# Reading a nanobody interface on an acyl-CoA thioesterase

The starting design was a nanobody (VHH) that set all three CDRs and some framework against an acyl-CoA thioesterase from Propionibacteriales. Every structure and binding outcome here came from a prediction model, and nothing was measured in an assay.

Target: MDSLGHVNNVTYVDYLQEARVDMLSVHAPAPGGEELAEGVVVVRHEVEFLRPLVFRLEPVRIETWVSRIRAASFTMRYEILDELDGGEHRVYTRAATVLTPFVFTAGRPRRIRPEERPILERFLEPDEPQPDEPQPGGAG

Starting nanobody: QVQLVETGGGLVQPGGSLRLSCTASGFYLENFRVTWYRQAPGKQRELVAVISRYDGSTNYTDSVRGRFTISRDNTKNMVYLQMNSLKPEDTAVYYCNVRSGSSWGQGTQVTVSS

The predicted pose of the binder on its target:
């Protein structure tokens, strides 16, 4: 927590790790899910703070899903949010983490196994293609 | 393939009922919050009903509470919106969606008129 009671970016990373473990270990228990929950390394992490989250006693919701699955990596997306009256959601934080399965005894990354891919696919919602941006000389 | 499709709309008289369906291929709806929205001509898209991931708790905008019921059937990978006691102000294109920022489908037209 920072000096103003906001959750700092290190604390957010811890929350995201807990959300990943929860999704893969609790909500999709299967052979191989525990290795994906805990046997990965972070290759890249991006966080966007949209609204301040002030210290409070009430829990906050964390929603997480998979947005891309490649041969040796996968991307998880996160939203930290509240549900308001009527079911509307207020998003405080969006994040993305690129993860690679890792063989710690060998000290190197490994490919996603065939039995692991369906576990990730249960949570897959691919990112939307980004709108085209103007390019030099492009038709647009 | 990720695809989310709305069906079940139509023309109905005031007081009538319709059941809308939201189907998904390429992912499991049970692992996502699913929200029904509607958009009437000239209006902003508004939330109608939501069903939470995992535990299936539901919420509704005030104008439909008690008349509409959102539910899911995870064995069919479907989410439904049962609409009873329909009113002319319920006329809109209805959409289902799993996340803020996800692509919108074509929607399904509901028209309530005598």
């Amino acid at each position: 927590m920072d000096s103003l009671g906001h959750v700092n970016n290190v604390t957010y990373v811890d929350y995201l790790q807990e959300a990943r473990v929860d999704m893969l270990s609790v909500h999709a228990p299967a052979p191989g899910g525990e290795e994906l929950a805990e046997g990965v390394v972070v290759v890249r992490h991006e966080v966007e703070f949209l609204r301040p989250l002030v210290f409070r006693l009430e829990p906050v919701r964390i929603e997480t899903w998979v947005s891309r699955i490649r041969a040796a990596s996968f991307t998880m997306r996160y939203e930290i949010l509240d549900e308001l009256d009527g079911g509307e959601h207020r998003v405080y934080t969006r994040a993305a983490t690129v993860l690679t399965p890792f063989v710690f005894t060998a000290g190197r990354p490994r490919r996603i196994r065939p039995e692991e891919r369906p576990i990730l696919e249960r949570f897959l919602e691919p990112d939307e293609p980004q709108p085209d941006e103007p390019q030099p000389g492009g038709a647009g | 393939q990720v695809q989310l499709v709305e069906t079940g709309g139509g023309l109905v008289q005031p007081g009538g009922s319709l059941r809308l369906s939201c189907t998904a291929s390429g992912f499991y709806l049970e692992n996502f919050r699913v929200t029904w929205y509607r958009q009437a001509p000239g209006k902003q898209r508004e939330l109608v009903a939501v069903i939470s991931r995992y535990d299936g708790s539901t919420n509704y905008t005030d104008s439909v509470r008690g008349r509409f019921t959102i539910s899911r059937d995870n064995t069919k990978n479907m989410v439904y919106l049962q609409m009873n006691s329909l009113k002319p102000e319920d006329t809109a294109v209805y959409y289902c969606n799993v996340r803020s920022g996800s692509s919108w489908g074509q929607g399904t037209q509901v028209t309530v008129s005598s």

Numbering is sequential along each chain, with no antibody scheme applied. Target residues are always labelled as such, and all others belong to the nanobody.

CDR1 lay along the target's helical R122 and F123 and reached across to the strand carrying target E63 and W65. CDR2 and nearby framework touched target H27 and the turn around target G87, while CDR3 met the acidic loop containing target E125 and E128. Each mutant was compared with the parent, meaning the best design up to that point.

## CDR1 and CDR2 over the target's strands

The first mutant combined R33Y in CDR1 with S52N in CDR2, and was predicted to be strongly deleterious. R33 had formed a salt bridge with target E63 and a hydrogen bond with target H89, whereas S52 only grazed target R61 and E83. The model could not place the mutant reliably. Losing a positive charge beside a glutamate is a plausible cause, though the swaps were not separated.

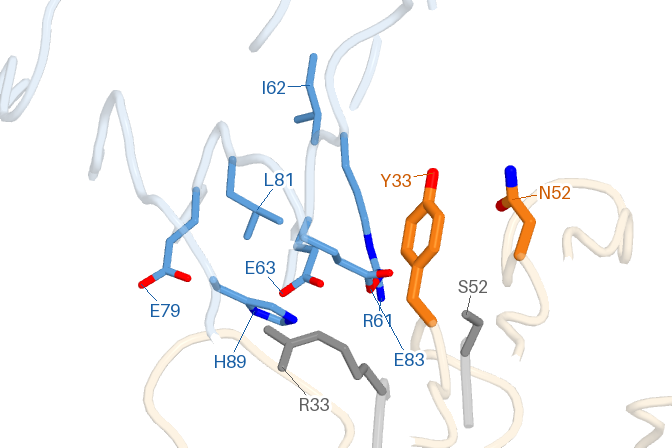
R33Y and S52N near target R61, E63, E83 and H89, with old side chains gray, new ones orange and target residues blue. Throughout, dashed lines are the polar contacts of just the one model drawn; the description keeps to bonds found in a majority of the models.

F32M, in CDR1, was predicted to be beneficial and became the parent. Phenylalanine had packed against target W65, F123 and E125, and methionine kept F123 and E125 but left the tryptophan. Nearby, R53 gained a salt bridge to target E63 as R33 lost its own, and Y28 reached target E121. A flexible side chain may have let the neighbours settle better than a rigid ring did.

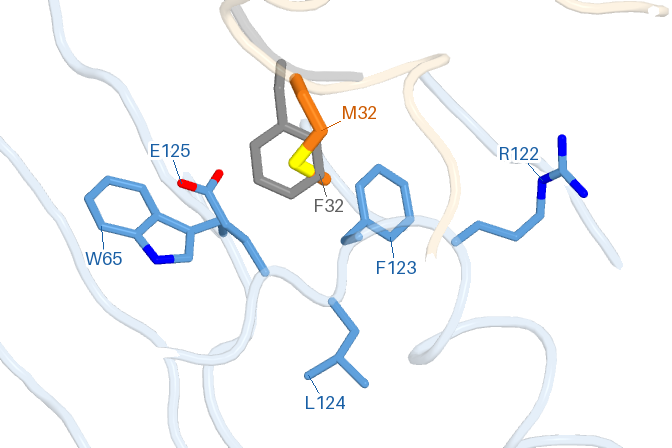
F32M beside target W65, F123 and E125.

Pairing F27Y in CDR1 with R53Y in CDR2 gave a neutral prediction, so the parent stayed. Y27 rested on target L124 and P126, where phenylalanine had only brushed L124. Y53 moved onto target F123, giving up the arginine's salt bridges to target E63 and E125 and its packing on target W65. A gain at one site may have offset a loss at the other.

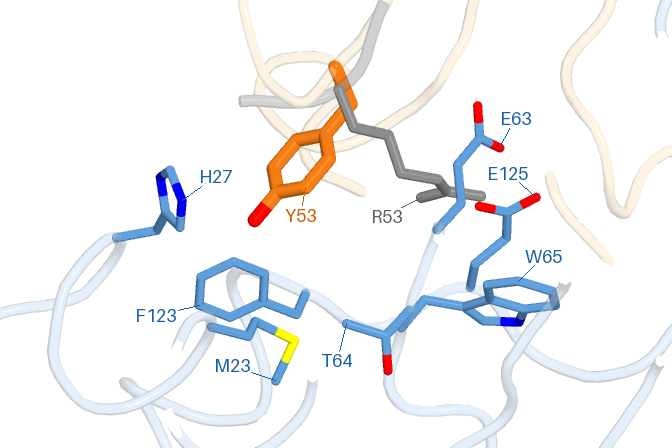
R53Y among target E63, W65, F123 and E125.

## CDR1 and CDR3 along the target's acidic loop

S103R, in CDR3, was also predicted to be neutral and was not kept. Serine had no persistent contact in this parent, while arginine formed a salt bridge with target E128 and leaned on target P129. Such an ion pair may be worth little if water competes for both charges.

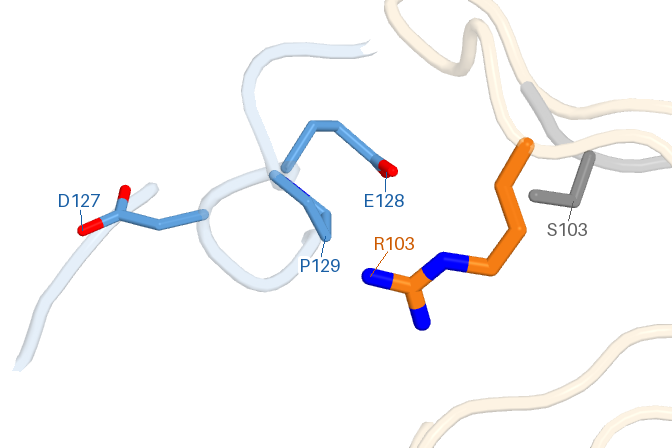
S103R next to target D127, E128 and P129.

On its own, F27Y was predicted to be beneficial, and it was carried forward. The ring again went from skimming target L124 to packing on both L124 and P126, plausibly because tyrosine sat more snugly along that loop. No hydrogen bond to the target appeared for its hydroxyl. This result suggests that R53Y had cancelled the benefit in the earlier pair.

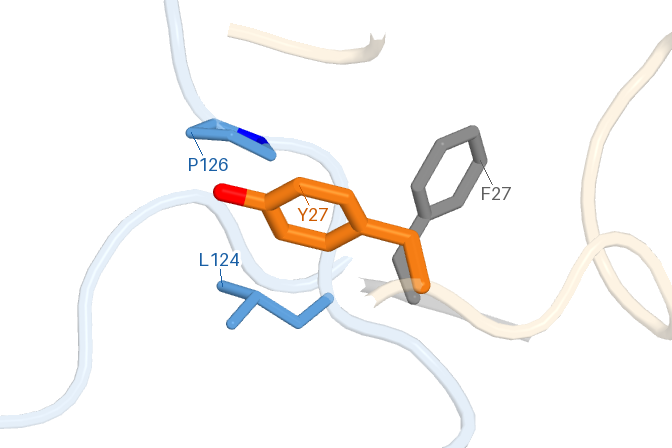
F27Y against target L124 and P126.

The next mutant, M32F with S103R, came out neutral in the prediction and was dropped. M32 had by now been touching only target E125, and phenylalanine regained target W65 and F123, but Y27 shifted off target L124 and P126. R103 replaced serine's backbone hydrogen bond to target E128 with a salt bridge, and also bonded to the backbone of target P126.

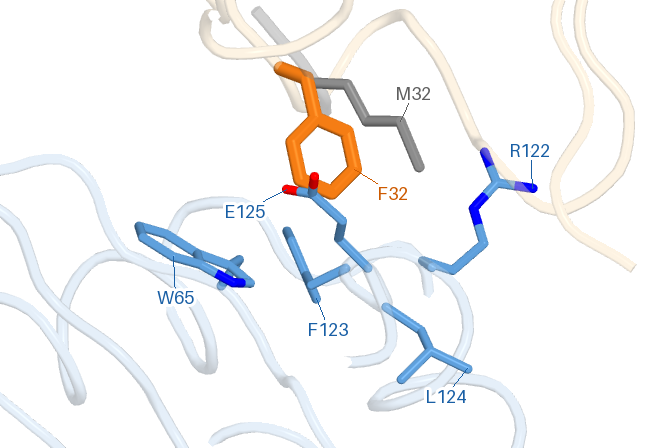
M32F near target W65, F123 and E125.

A deleterious prediction followed for Y27F plus S102D in CDR3, leaving the parent in place. F27 lost target P126 and kept only a light touch on target L124. S102 had made a backbone hydrogen bond to target E128, whereas aspartate put a negative charge close to that glutamate. Repulsion may have contributed, but undoing the helpful tyrosine could account for the decline by itself.

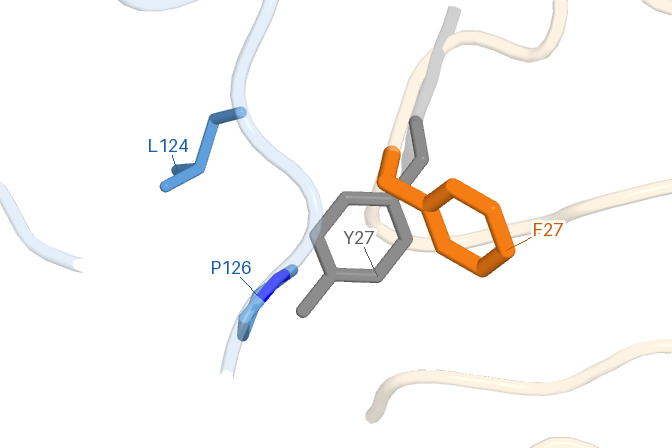
Y27F beside target L124 and P126.

M32F alone was predicted to be strongly deleterious and was discarded. The ring again added target W65 and F123 to methionine's contact with target E125, but R53 lost its packing and salt bridge with target E63, which R33 picked up. That reversed the exchange seen with F32M, so the ring's extra contacts may have come at its neighbours' expense. The contacts do not clearly explain why adding S103R had masked so large a penalty.

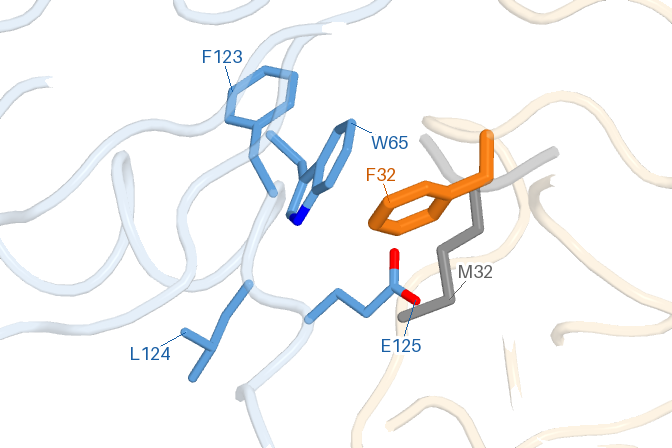
M32F with target W65, F123, L124 and E125.

Tried singly on this parent, S103R was again predicted to be neutral and was left out. The serine's backbone hydrogen bond to target E128 disappeared, and this time arginine found no lasting partner. Its earlier salt bridge therefore looked undependable.

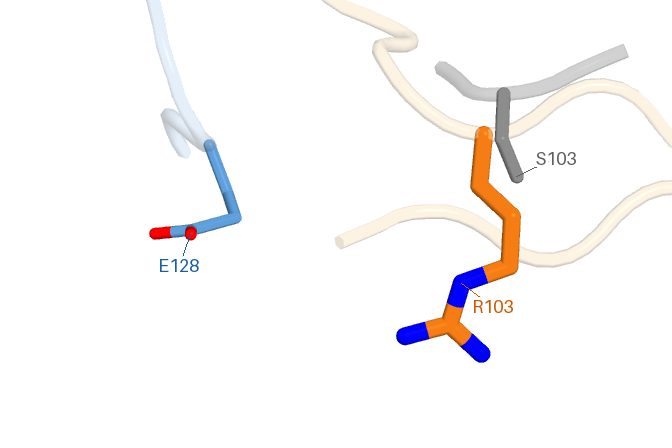
S103R near target E128.

## CDR2, CDR3 and the central contacts of CDR1

Together, Y54P in CDR2 and G101S in CDR3 were predicted to be beneficial, and both entered the parent. Y54 had packed on target M23, H27 and F123 and bonded to the backbone of target T64, while proline kept only target H27. Position 101 went from grazing target E128 to grazing target P129.

Elsewhere, R33 traded its hydrogen bonds to target G87 and H89 for salt bridges to target E63 and E83, and the backbone of R53 bonded to target R61. Both swaps restrict backbone freedom and may have favored this arrangement, but neither can be credited alone.

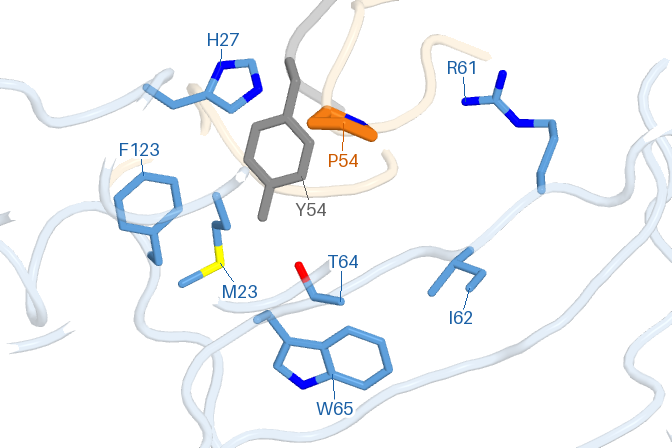
Y54P near target M23, H27, T64 and F123.

For N31L in CDR1, the prediction was strongly deleterious, and asparagine stayed. Leucine still packed on target F123 but could not replace the hydrogen bond to the backbone of target R122. The R33 bridge to target E83 and an S52 hydrogen bond to target R61 went too, suggesting that the small amide helped position the wider interface.

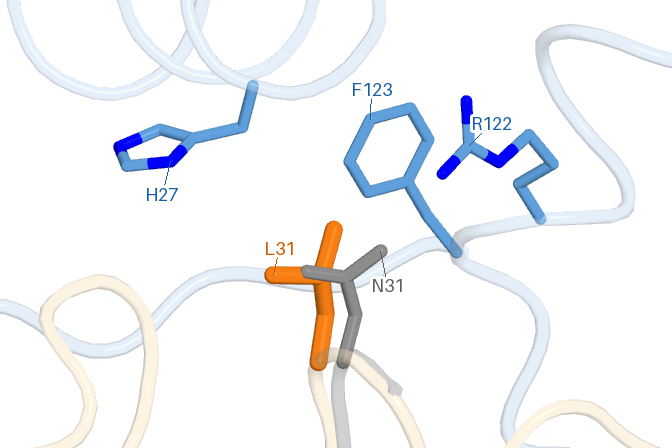
N31L beside target H27, R122 and F123.

R33N with R53K was likewise predicted to be strongly deleterious and was rejected. In the parent, R33 bridged target E63 and E83, while R53 bridged target E63 and E125 and lay on target W65. No trustworthy binding mode emerged for the mutant. Asparagine has no charge, and lysine lacks arginine's flat, multiply bonding tip, so either swap could have disrupted this network.

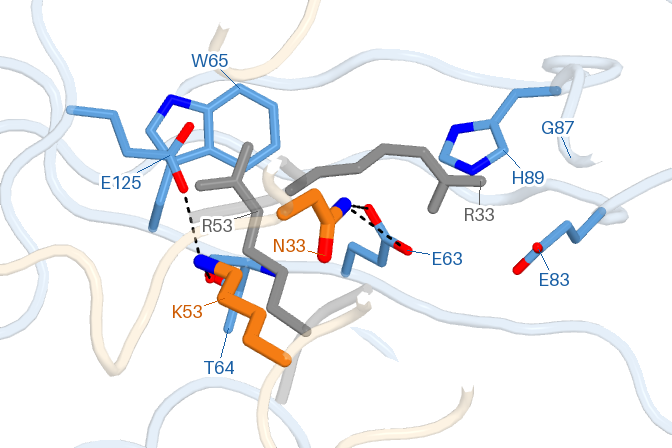
R33N and R53K among target E63, W65, E83, H89 and E125.

The CDR3 swap S101D drew a strongly deleterious prediction and went no further. Serine had hardly touched target P129, but aspartate brought its charge near target E128. R99 lost target W65 and E79, and R33 exchanged target E83 for E79. Repulsion from the acidic loop probably unsettled the pose, even from a position with almost no direct contact.

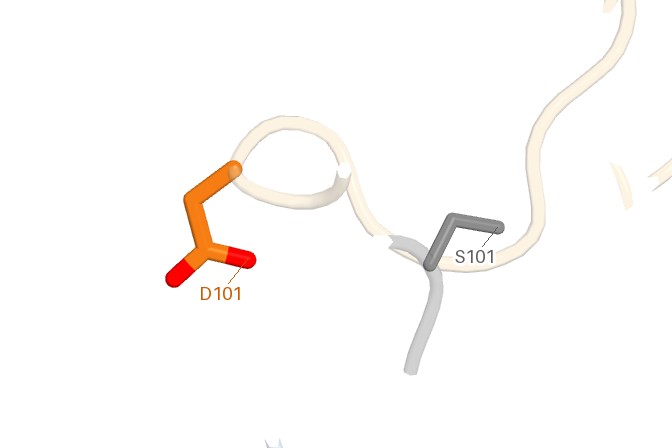
S101D, with the old binder laid onto the new pose and no target residue close enough to draw.

Y28W in CDR1 was predicted to be neutral, so tyrosine remained. It had packed against target E121 and R122, while tryptophan touched only R122. Either aromatic ring seemed adequate against that arginine.

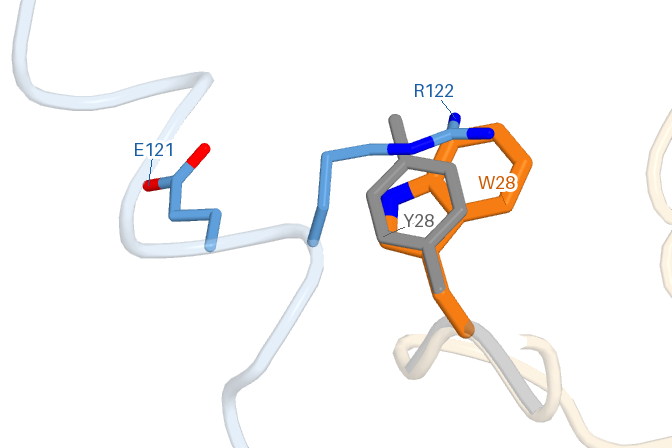
Y28W next to target E121 and R122.

N31Q was predicted to be deleterious and was not adopted. Like leucine, glutamine kept target F123 but lost the bond to the backbone of target R122, and S52 again let go of target R61. Keeping the amide was not enough, presumably because the extra methylene put it out of register.

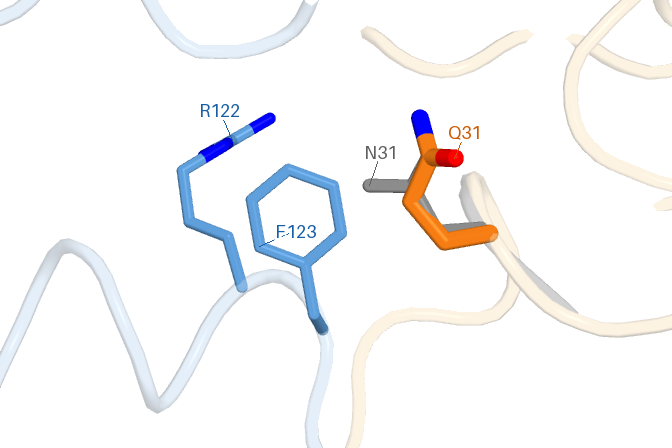
N31Q beside target R122 and F123.

Combining R33F with N59S in CDR2 was predicted to be strongly deleterious, and the parent stood. Phenylalanine could not supply R33's salt bridges to target E63 and E83. N59 had bonded to the backbone of target L84 and packed on target G87, which a shorter serine might not reach. With no dependable pose for the mutant, these explanations remain inferences.

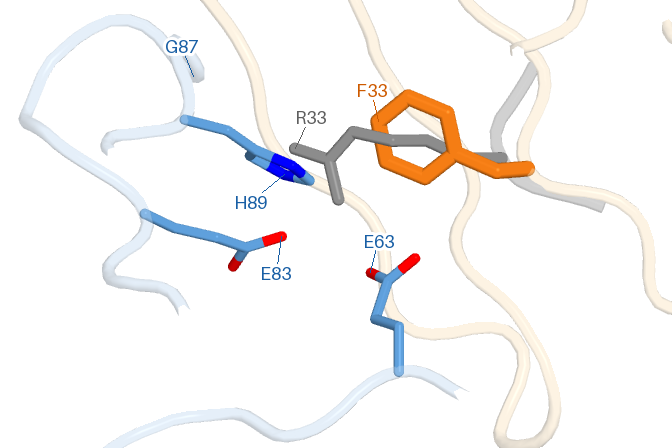
R33F near target E63, E83, G87 and H89.

## The whole interface

The best design carried F27Y, F32M, Y54P and G101S. It was predicted to be a large improvement on the start, with a confidently modelled interface.

Final nanobody: QVQLVETGGGLVQPGGSLRLSCTASGYYLENMRVTWYRQAPGKQRELVAVISRPDGSTNYTDSVRGRFTISRDNTKNMVYLQMNSLKPEDTAVYYCNVRSSSSWGQGTQVTVSS

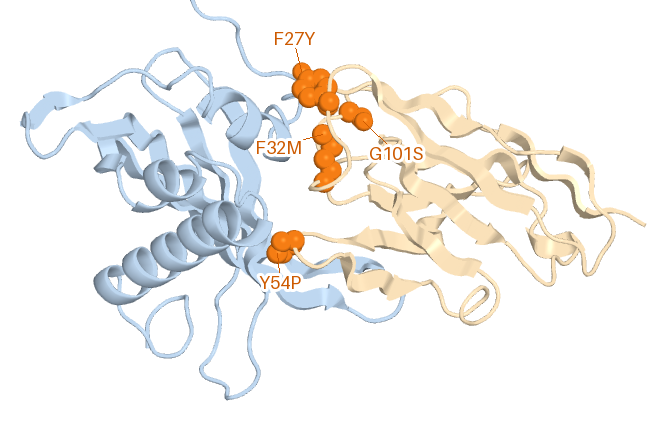
The final complex, with the target pale blue, the binder pale orange and the changed side chains as orange spheres.

The predictions favored arginines facing this target's glutamates: R33 at target E63 and E83, R53 at target E63 and E125, and the unvaried R99 at target E79 and E128. Every mutant lacking R33 lost a reliable pose, although each carried a second swap.

In CDR1 they favored tyrosine at 27 on target L124 and P126, asparagine at 31 for the backbone of target R122, and flexible methionine at 32. Position 28 accepted either tyrosine or tryptophan. Proline at 54 and serine at 101 were favored as a pair, while arginine at 103 brought no predicted gain on its own.

The predictions argued against replacing N31, restoring phenylalanine at 32, or placing acidic side chains near target E128, most clearly at position 101.